Engineer: The target is a YEATS domain-containing protein, and the starting design is an 80-residue minibinder.

Target: MPTKDSRYKIDQGYEYQGDDWWEWWIWIEADKEDLDIVDHVIYTLHPTFYEPVQTVKDREEKFKLLTEGWGTFTIHAKIVLQDSTEIPLKHKLHLAYPDGSENTE

Starting design: RSARELKLSAAKRLRRRLAAREVRSMIISQMVYKLAREARAAGYSPRIVDRYERRFYRLIDRRDWDGLARALEEFLRVLQ

A model of the two together, with the target as the first chain:
């Protein structure tokens, strides 16, 4: 029976800027030991982003990607370990207005 | 709903960001995409919007932020 790899998760934050516009960020949440064996992360954003495939190597910020936008979509990540193992992840971007209602676009 | 201002909110934000000291292509492209979408939803000519959207993306490719700022103002004038 295949064992699911649950060491890694994509997590997010955001800040509403008005006019249906958000600053938002994602990172890899994991224990220190598991983060220490990651070489880099490849995020794939929505095709409407300029250069939507982003490679992030900053271990100190947990491979954080900071950007802005208005639409919600599924973010794909590929965790590339130092031994070249690749671990795929998905995360549905969540953006909310100050009143707590969610943007569903 | 406030007519033109609400419908083209991305234009003001894009103008501001093109005047900033640091301009990030990934973010500018999202503003251009939203602007084109807002213009289509507001009922402006799809042919005009498509023509300017292609020009905006070419300017992003070249990192020509001054050119993009000028193209934005031309676009807004054409829509009036």
């Amino acid at each position: 029976m295949p064992t699911k790899d649950s060491r890694y998760k994509i997590d997010q934050g955001y800040e509403y800027q008005g006019d249906d516009w958000w600053e938002w960020w994602i990172w890899i949440e994991a224990d220190k030991e598991d983060l220490d064996i990651v070489d880099h992360v490849i995020y794939t954003l929505h095709p409407t982003f300029y250069e939507p495939v982003q490679t992030v190597k900053d271990r100190e910020e947990k491979f954080k990607l900071l950007t802005e936008g208005w639409g919600t979509f599924t973010i794909h990540a590929k965790i590339v370990l130092q031994d070249s193992t690749e671990i795929p992840l998905k995360h549905k971007l969540h953006l909310a207005y100050p009143d707590g209602s969610e943007n569903t676009e | 709903r406030s007519a033109r201002e609400l419908k083209l909110s991305a234009a003001k934000r894009l103008r501001r960001r093109l005047a900033a000291r640091e301009v990030r292509s990934m973010i500018i492209s999202q503003m251009v995409y939203k602007l084109a979408r807002e213009a289509r939803a507001a009922g402006y000519s799809p042919r005009i919007v498509d023509r300017y959207e292609r020009r905006f993306y070419r300017l992003i490719d070249r990192r020509d932020w001054d050119g993009l700022a000028r193209a934005l103002e031309e676009f807004l004038r054409v829509l009036q």

How does the binder sit?

Analyst: Every structure and outcome here is a computed prediction, untested by experiment. The binder's second helix lies across the target's strands and loops. Its Q30 touches target W21 and F49 and hydrogen bonds to T48, while its Y33, K34 and R37 gather around target W70. Binder S25, S29, I60, D61 and R63 surround target Y50. From the first helix, R13 reaches the backbone of target Q17 and G18, and R17 forms a salt bridge with target E68.

Engineer: Take the best design so far as the baseline. Is the binder mutation M31L a predicted upgrade for binding?

Analyst: No, it's predicted to be a sideways move. M31, in the second helix, rests against target W21, and leucine does the same. Either hydrophobic side chain seems to suit that ring.

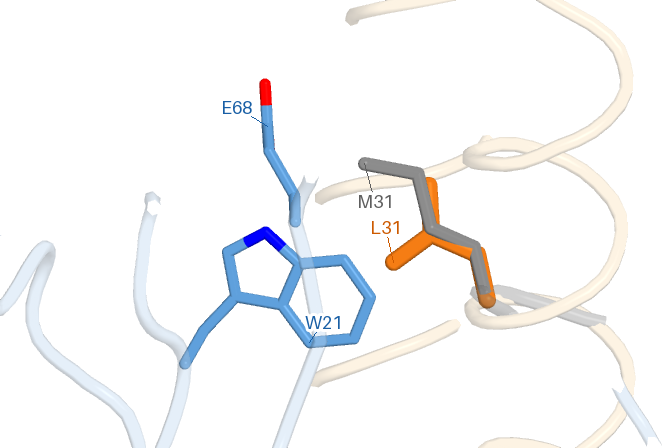
M31L is shown with the old side chain in gray, the new one in orange, and target W21 and E68 in blue. Each close-up shows one of several predicted models, with close polar atoms joined by dashes; the text follows the consensus of the predictions, so the two can differ.

Engineer: After I27V, does predicted binding go down?

Analyst: No, the prediction stays level. I27, also in the second helix, touches target strand residues T67 and E68. The smaller valine reaches only E68, and binder R63 stops packing against target Y50, at no apparent cost. The baseline is unchanged.

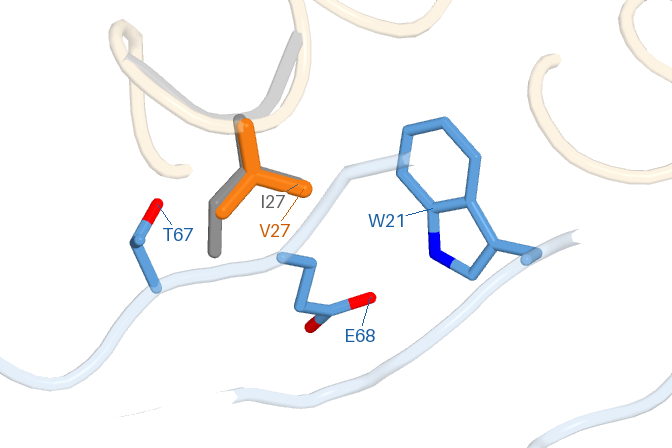
I27V is shown with target W21, T67 and E68.

Engineer: Is the mutant with L6K, I27V and Y33D expected to bind less well than the baseline?

Analyst: No, it's expected to bind better, and all three mutations carry forward. Position 6, in a binder loop, has no lasting target contact with either residue, and V27 again touches only target E68. Y33 lies against target T48 and W70; aspartate keeps the T48 contact and hydrogen bonds to W70. A carboxylate is a good partner for tryptophan's ring NH, so that bond is a plausible reason, though Y33D isn't tested alone.

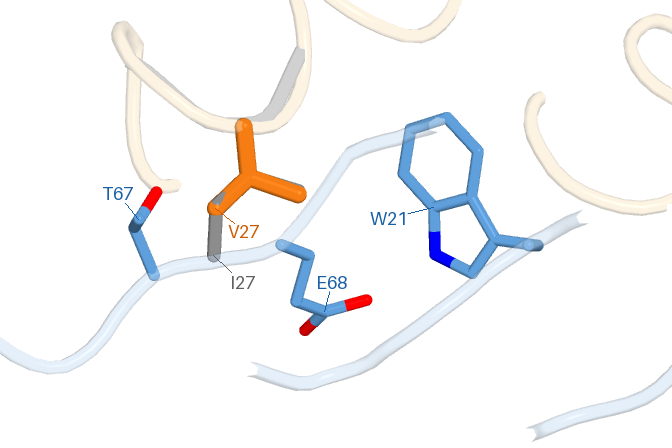
I27V, one of this mutant's mutations, is shown with target W21, T67 and E68.

Engineer: Is Q30E with R37Y and D61S a predicted upgrade?

Analyst: No, it's a large predicted downgrade. The mutant has no reliable placement on the target, so its contacts are unknown. In the baseline, Q30 sits against target W21 and F49 and hydrogen bonds to T48 and its backbone. R37 touches target W70, and D61, in the third helix, hydrogen bonds to target Y50. Glutamate brings a charge and lacks glutamine's hydrogen bond donor, which may hurt, but any of the three mutations could contribute.

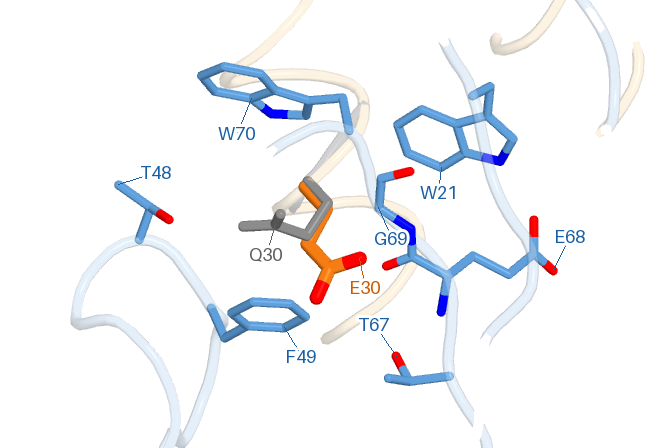
Q30E is overlaid on the baseline's pose, among target residues including W21, T48 and F49.

Engineer: With M31L on this baseline, does modelled binding drop?

Analyst: No, modelled binding holds level. Leucine again takes over the contact with target W21. Binder R13 gains a salt bridge to target D19 and binder D61 settles against target Y50, but neither brings a clear gain, so M31 stays.

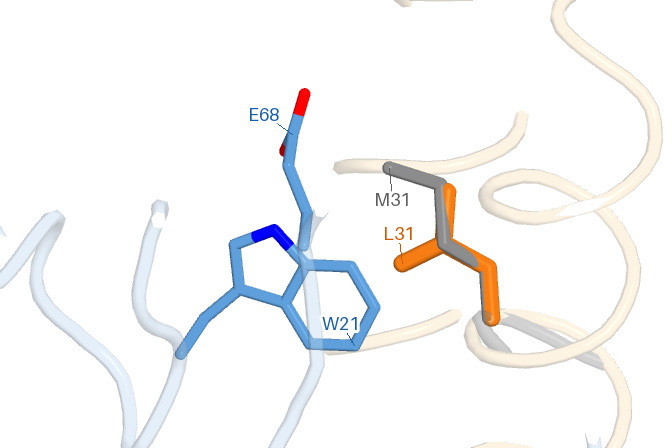
M31L is shown beside target W21 and E68.

Engineer: Is the Q30S mutant predicted to bind less well?

Analyst: Yes, far less well in the prediction. Serine still touches target W21 but loses F49 and the hydrogen bonds to T48. Its neighbours suffer too: binder S29 loses its bond to the target's Y50 backbone, and D33 loses its contacts with target T48 and W70. Glutamine's length and amide appear to hold this stretch of helix in place, and serine is probably too short to do so.

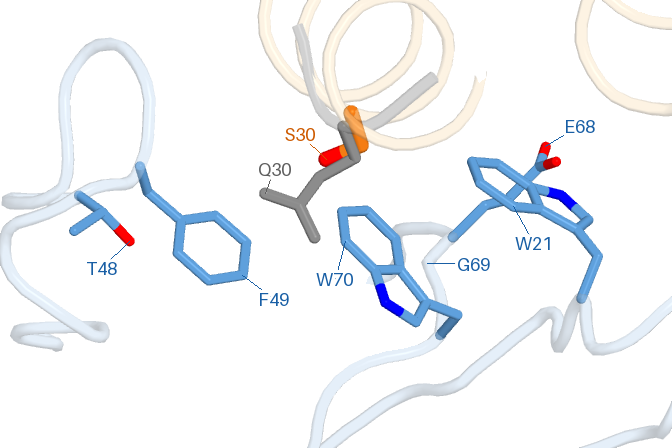
Q30S is shown among target residues including W21, T48, F49 and W70.

Engineer: Is R37H an upgrade for predicted binding?

Analyst: Yes, it's a predicted upgrade and becomes the baseline. R37 forms a salt bridge with target E105 in the starting design, but by now it only touches W70. Histidine keeps that contact, and new packing appears between binder Q30 and target G69, binder D33 and target W70, and binder D61 and target Y50. A compact ring may fit beside the tryptophan better than a long, flexible arginine, letting the helix settle.

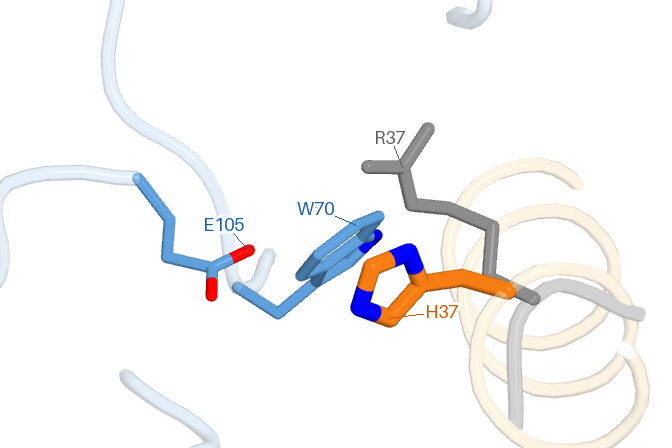
R37H is shown with target W70 and E105.

Engineer: After S29R, does computed binding go down?

Analyst: Yes, computed binding goes down. S29, in the second helix, both touches target Y50 and hydrogen bonds to its backbone. Arginine still touches it but loses the bond. Binder I60's contact and D61's hydrogen bond with that tyrosine also go, as does Q30's contact with target G69. The bulkier residue probably crowds the cluster around Y50.

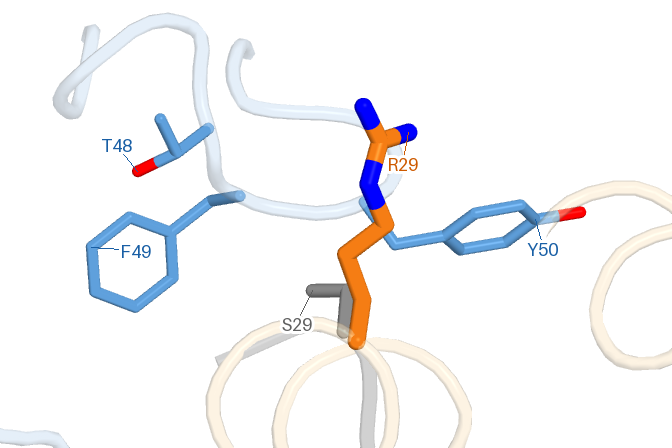
S29R is shown with target T48, F49 and Y50.

Engineer: Is the D33W mutant expected to bind less well than the baseline?

Analyst: Yes, it's expected to bind less well. Tryptophan lies against target T48 and W70, as aspartate does, but makes no hydrogen bond to W70, and binder Q30 loses touch with target G69. Together with the earlier tyrosine, this suggests that a small hydrogen bond acceptor serves position 33 better than aromatic bulk.

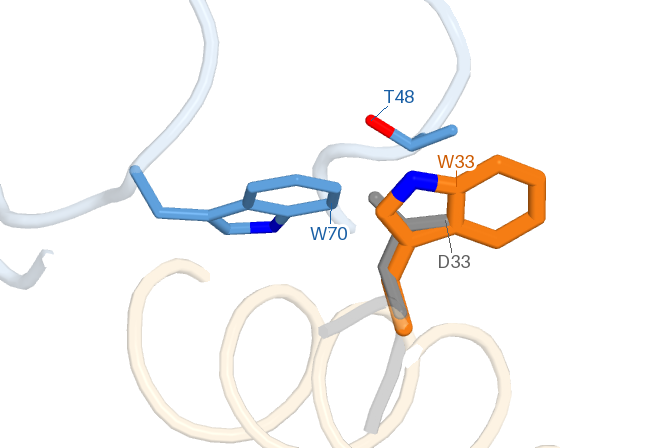
D33W is shown with target T48 and W70.

Engineer: Is A69M a predicted upgrade?

Analyst: No, the prediction is a sideways move. This position is in the binder's fourth helix, where neither alanine nor methionine keeps any contact with the target. The alanine stays.

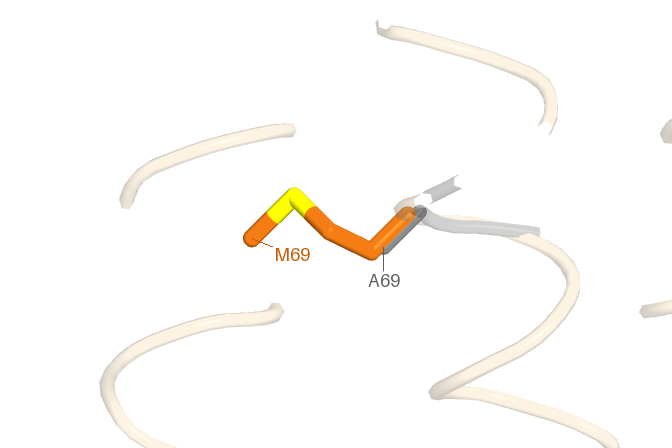
A69M is shown with no target residue near enough to draw.

Engineer: Does predicted binding fall after K34S?

Analyst: Yes, predicted binding falls sharply. K34, in the second helix, runs alongside target D20, W21 and W70 and hydrogen bonds to the D19 backbone. With serine, the binder can't be placed with confidence. Lysine offers a long carbon chain to the tryptophans and an amine to the acidic loop, and serine presumably can't replace either.

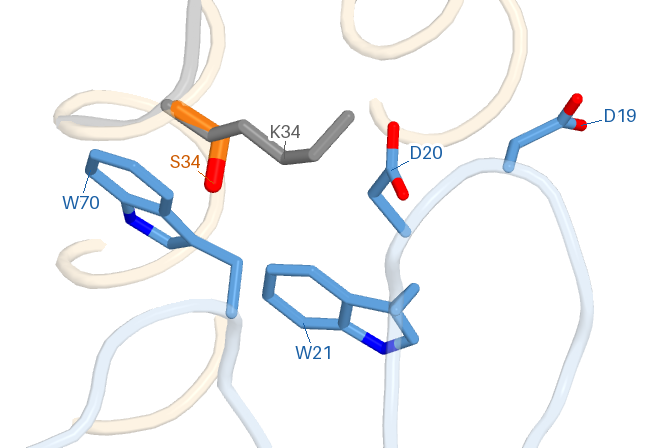
K34S is overlaid on the baseline's pose, with target D19, D20, W21 and W70.

Engineer: Is the mutant combining S25P, M31L and F56M modelled to bind less well?

Analyst: No, it's modelled to bind about as well, and the baseline stands. Proline keeps serine's contact with target Y50, and leucine keeps methionine's with target W21. Position 56, in the binder's third helix, has no persistent target contact before or after.

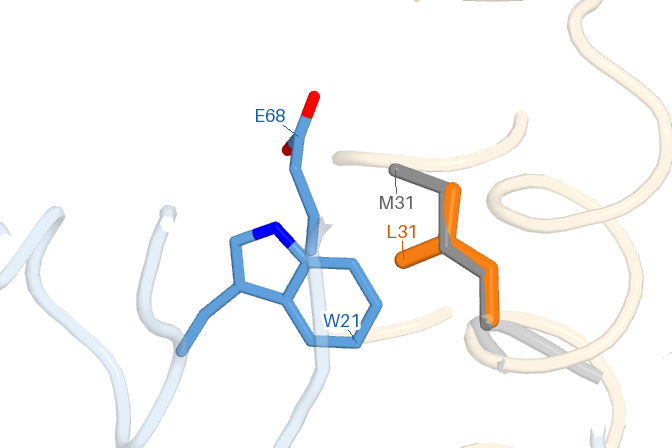
M31L from this combination is shown with target W21 and E68.

Engineer: Is R16D with S25P and M31L an upgrade in the predictions?

Analyst: No, it's another predicted sideways move. P25 and L31 preserve the contacts with target Y50 and W21. R16D reverses a charge in the first helix, but neither residue steadily engages the target, which may be why it's tolerated.

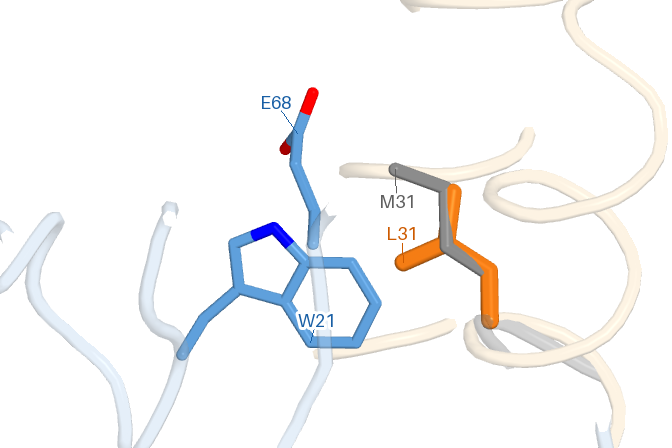
This mutant's M31L is shown next to target W21 and E68.

Engineer: With S25P alone, does expected binding go down?

Analyst: No, it's expected to stay level, and S25 remains. Both residues rest against target Y50. Proline often disrupts a helix, but position 25 is at the very start of the second one, where its ring is usually easy to accommodate.

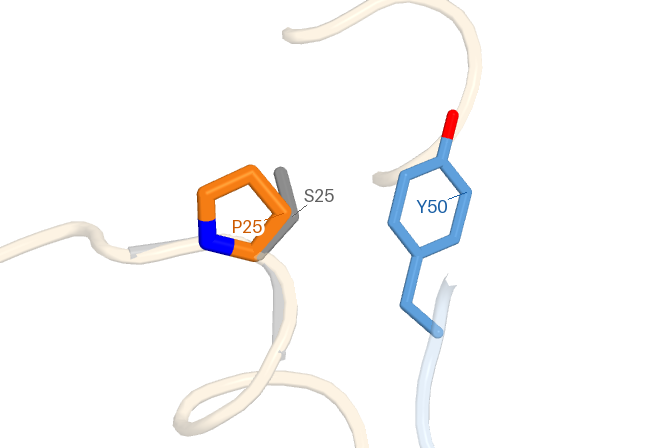
S25P is shown with target Y50.

Engineer: Is M31L alone, now alongside H37, predicted to bind less well?

Analyst: No, it's predicted to bind just as well. The contact with target W21 survives, as it does on the earlier baselines. Leucine shows no advantage, so methionine stays.

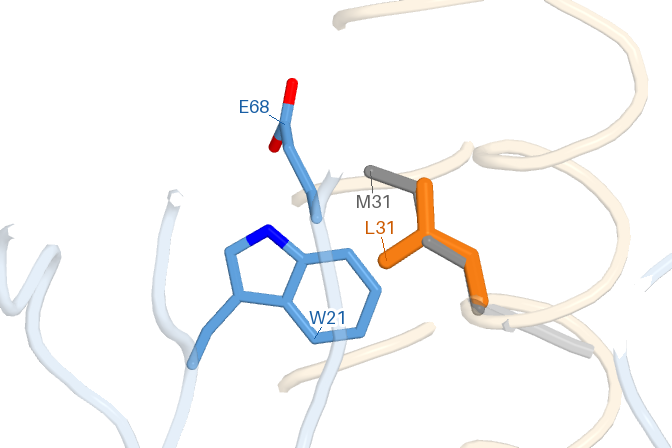
M31L is shown near target W21 and E68.

Engineer: Is S25I with M26L and K34I a computed upgrade?

Analyst: No, it's a large computed downgrade, with no trustworthy placement from which to read new contacts. In the baseline, S25 touches target Y50, M26 nestles against target F49, Q54 and T67, and K34 bonds to the target's D19 backbone. Isoleucine has no amine for that bond, and losing lysine would fit the K34S result. Still, the mutations at 25 and 26 may share the blame.

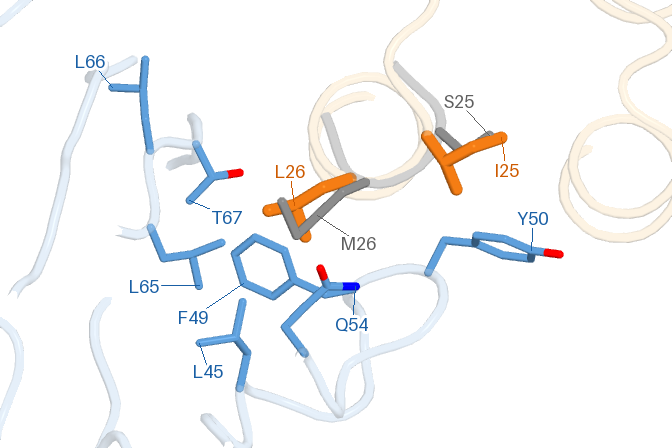
M26L and S25I are overlaid on the baseline's pose, among target residues including F49, Y50, Q54 and T67.

Engineer: After R13K, M31L and H37Q together, does predicted binding go down?

Analyst: Yes, it's predicted to go down a long way. K13 still touches target W21, but trades arginine's hydrogen bond to the G18 backbone for a salt bridge with D19. L31 and Q37 keep their contacts with target W21 and W70 respectively, while binder K34 loses touch with target D20. Since M31L is neutral alone, suspicion falls on losing arginine's backbone bond, histidine's ring, or both. These modest contact changes don't fully explain so large a drop.

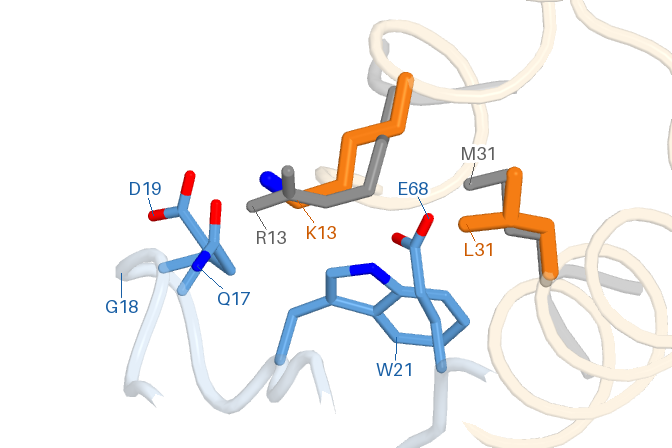
R13K and M31L are shown with target Q17, G18, D19, W21 and E68.

Engineer: Which design comes out best overall?

Analyst: The one carrying L6K, I27V, Y33D and R37H. It's predicted to bind better than the start, and its interface is modelled with confidence.

Final design: RSAREKKLSAAKRLRRRLAAREVRSMVISQMVDKLAHEARAAGYSPRIVDRYERRFYRLIDRRDWDGLARALEEFLRVLQ

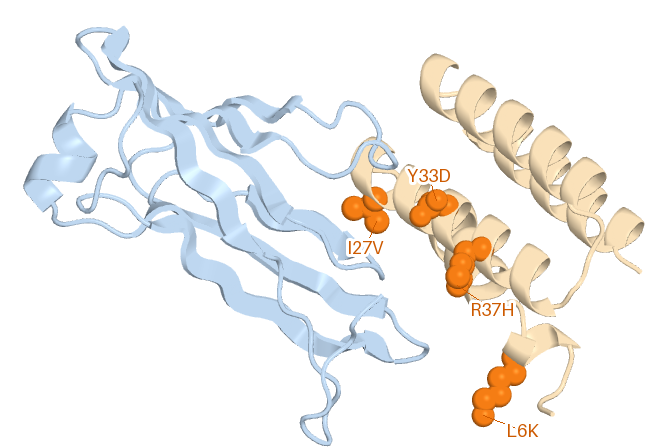
The whole final complex is shown with the target in pale blue, the binder in pale orange, and the side chains that differ from the start as orange spheres.

Engineer: What does this target want from a binder?

Analyst: The predictions favor a helix that combines packing against the target's aromatic residues with well-placed hydrogen bonds. The clearest needs are glutamine at binder position 30, reaching target T48, and lysine at 34, passing target W21 and W70 to reach the D19 backbone. They also favor a small serine at 29 beside target Y50, and an acceptor such as aspartate at 33 with histidine at 37 beside target W70. Binder R13, M26 and D61 are sensible to keep, though they only change in combinations.

There's room for valine or isoleucine at binder position 27, methionine or leucine at 31, and serine or proline at 25, while mutations away from the interface show no benefit of their own. The predictions argue against shortening 30 or 34, crowding 29 with a long side chain, or trading the hydrogen bond at 33 for a large aromatic ring.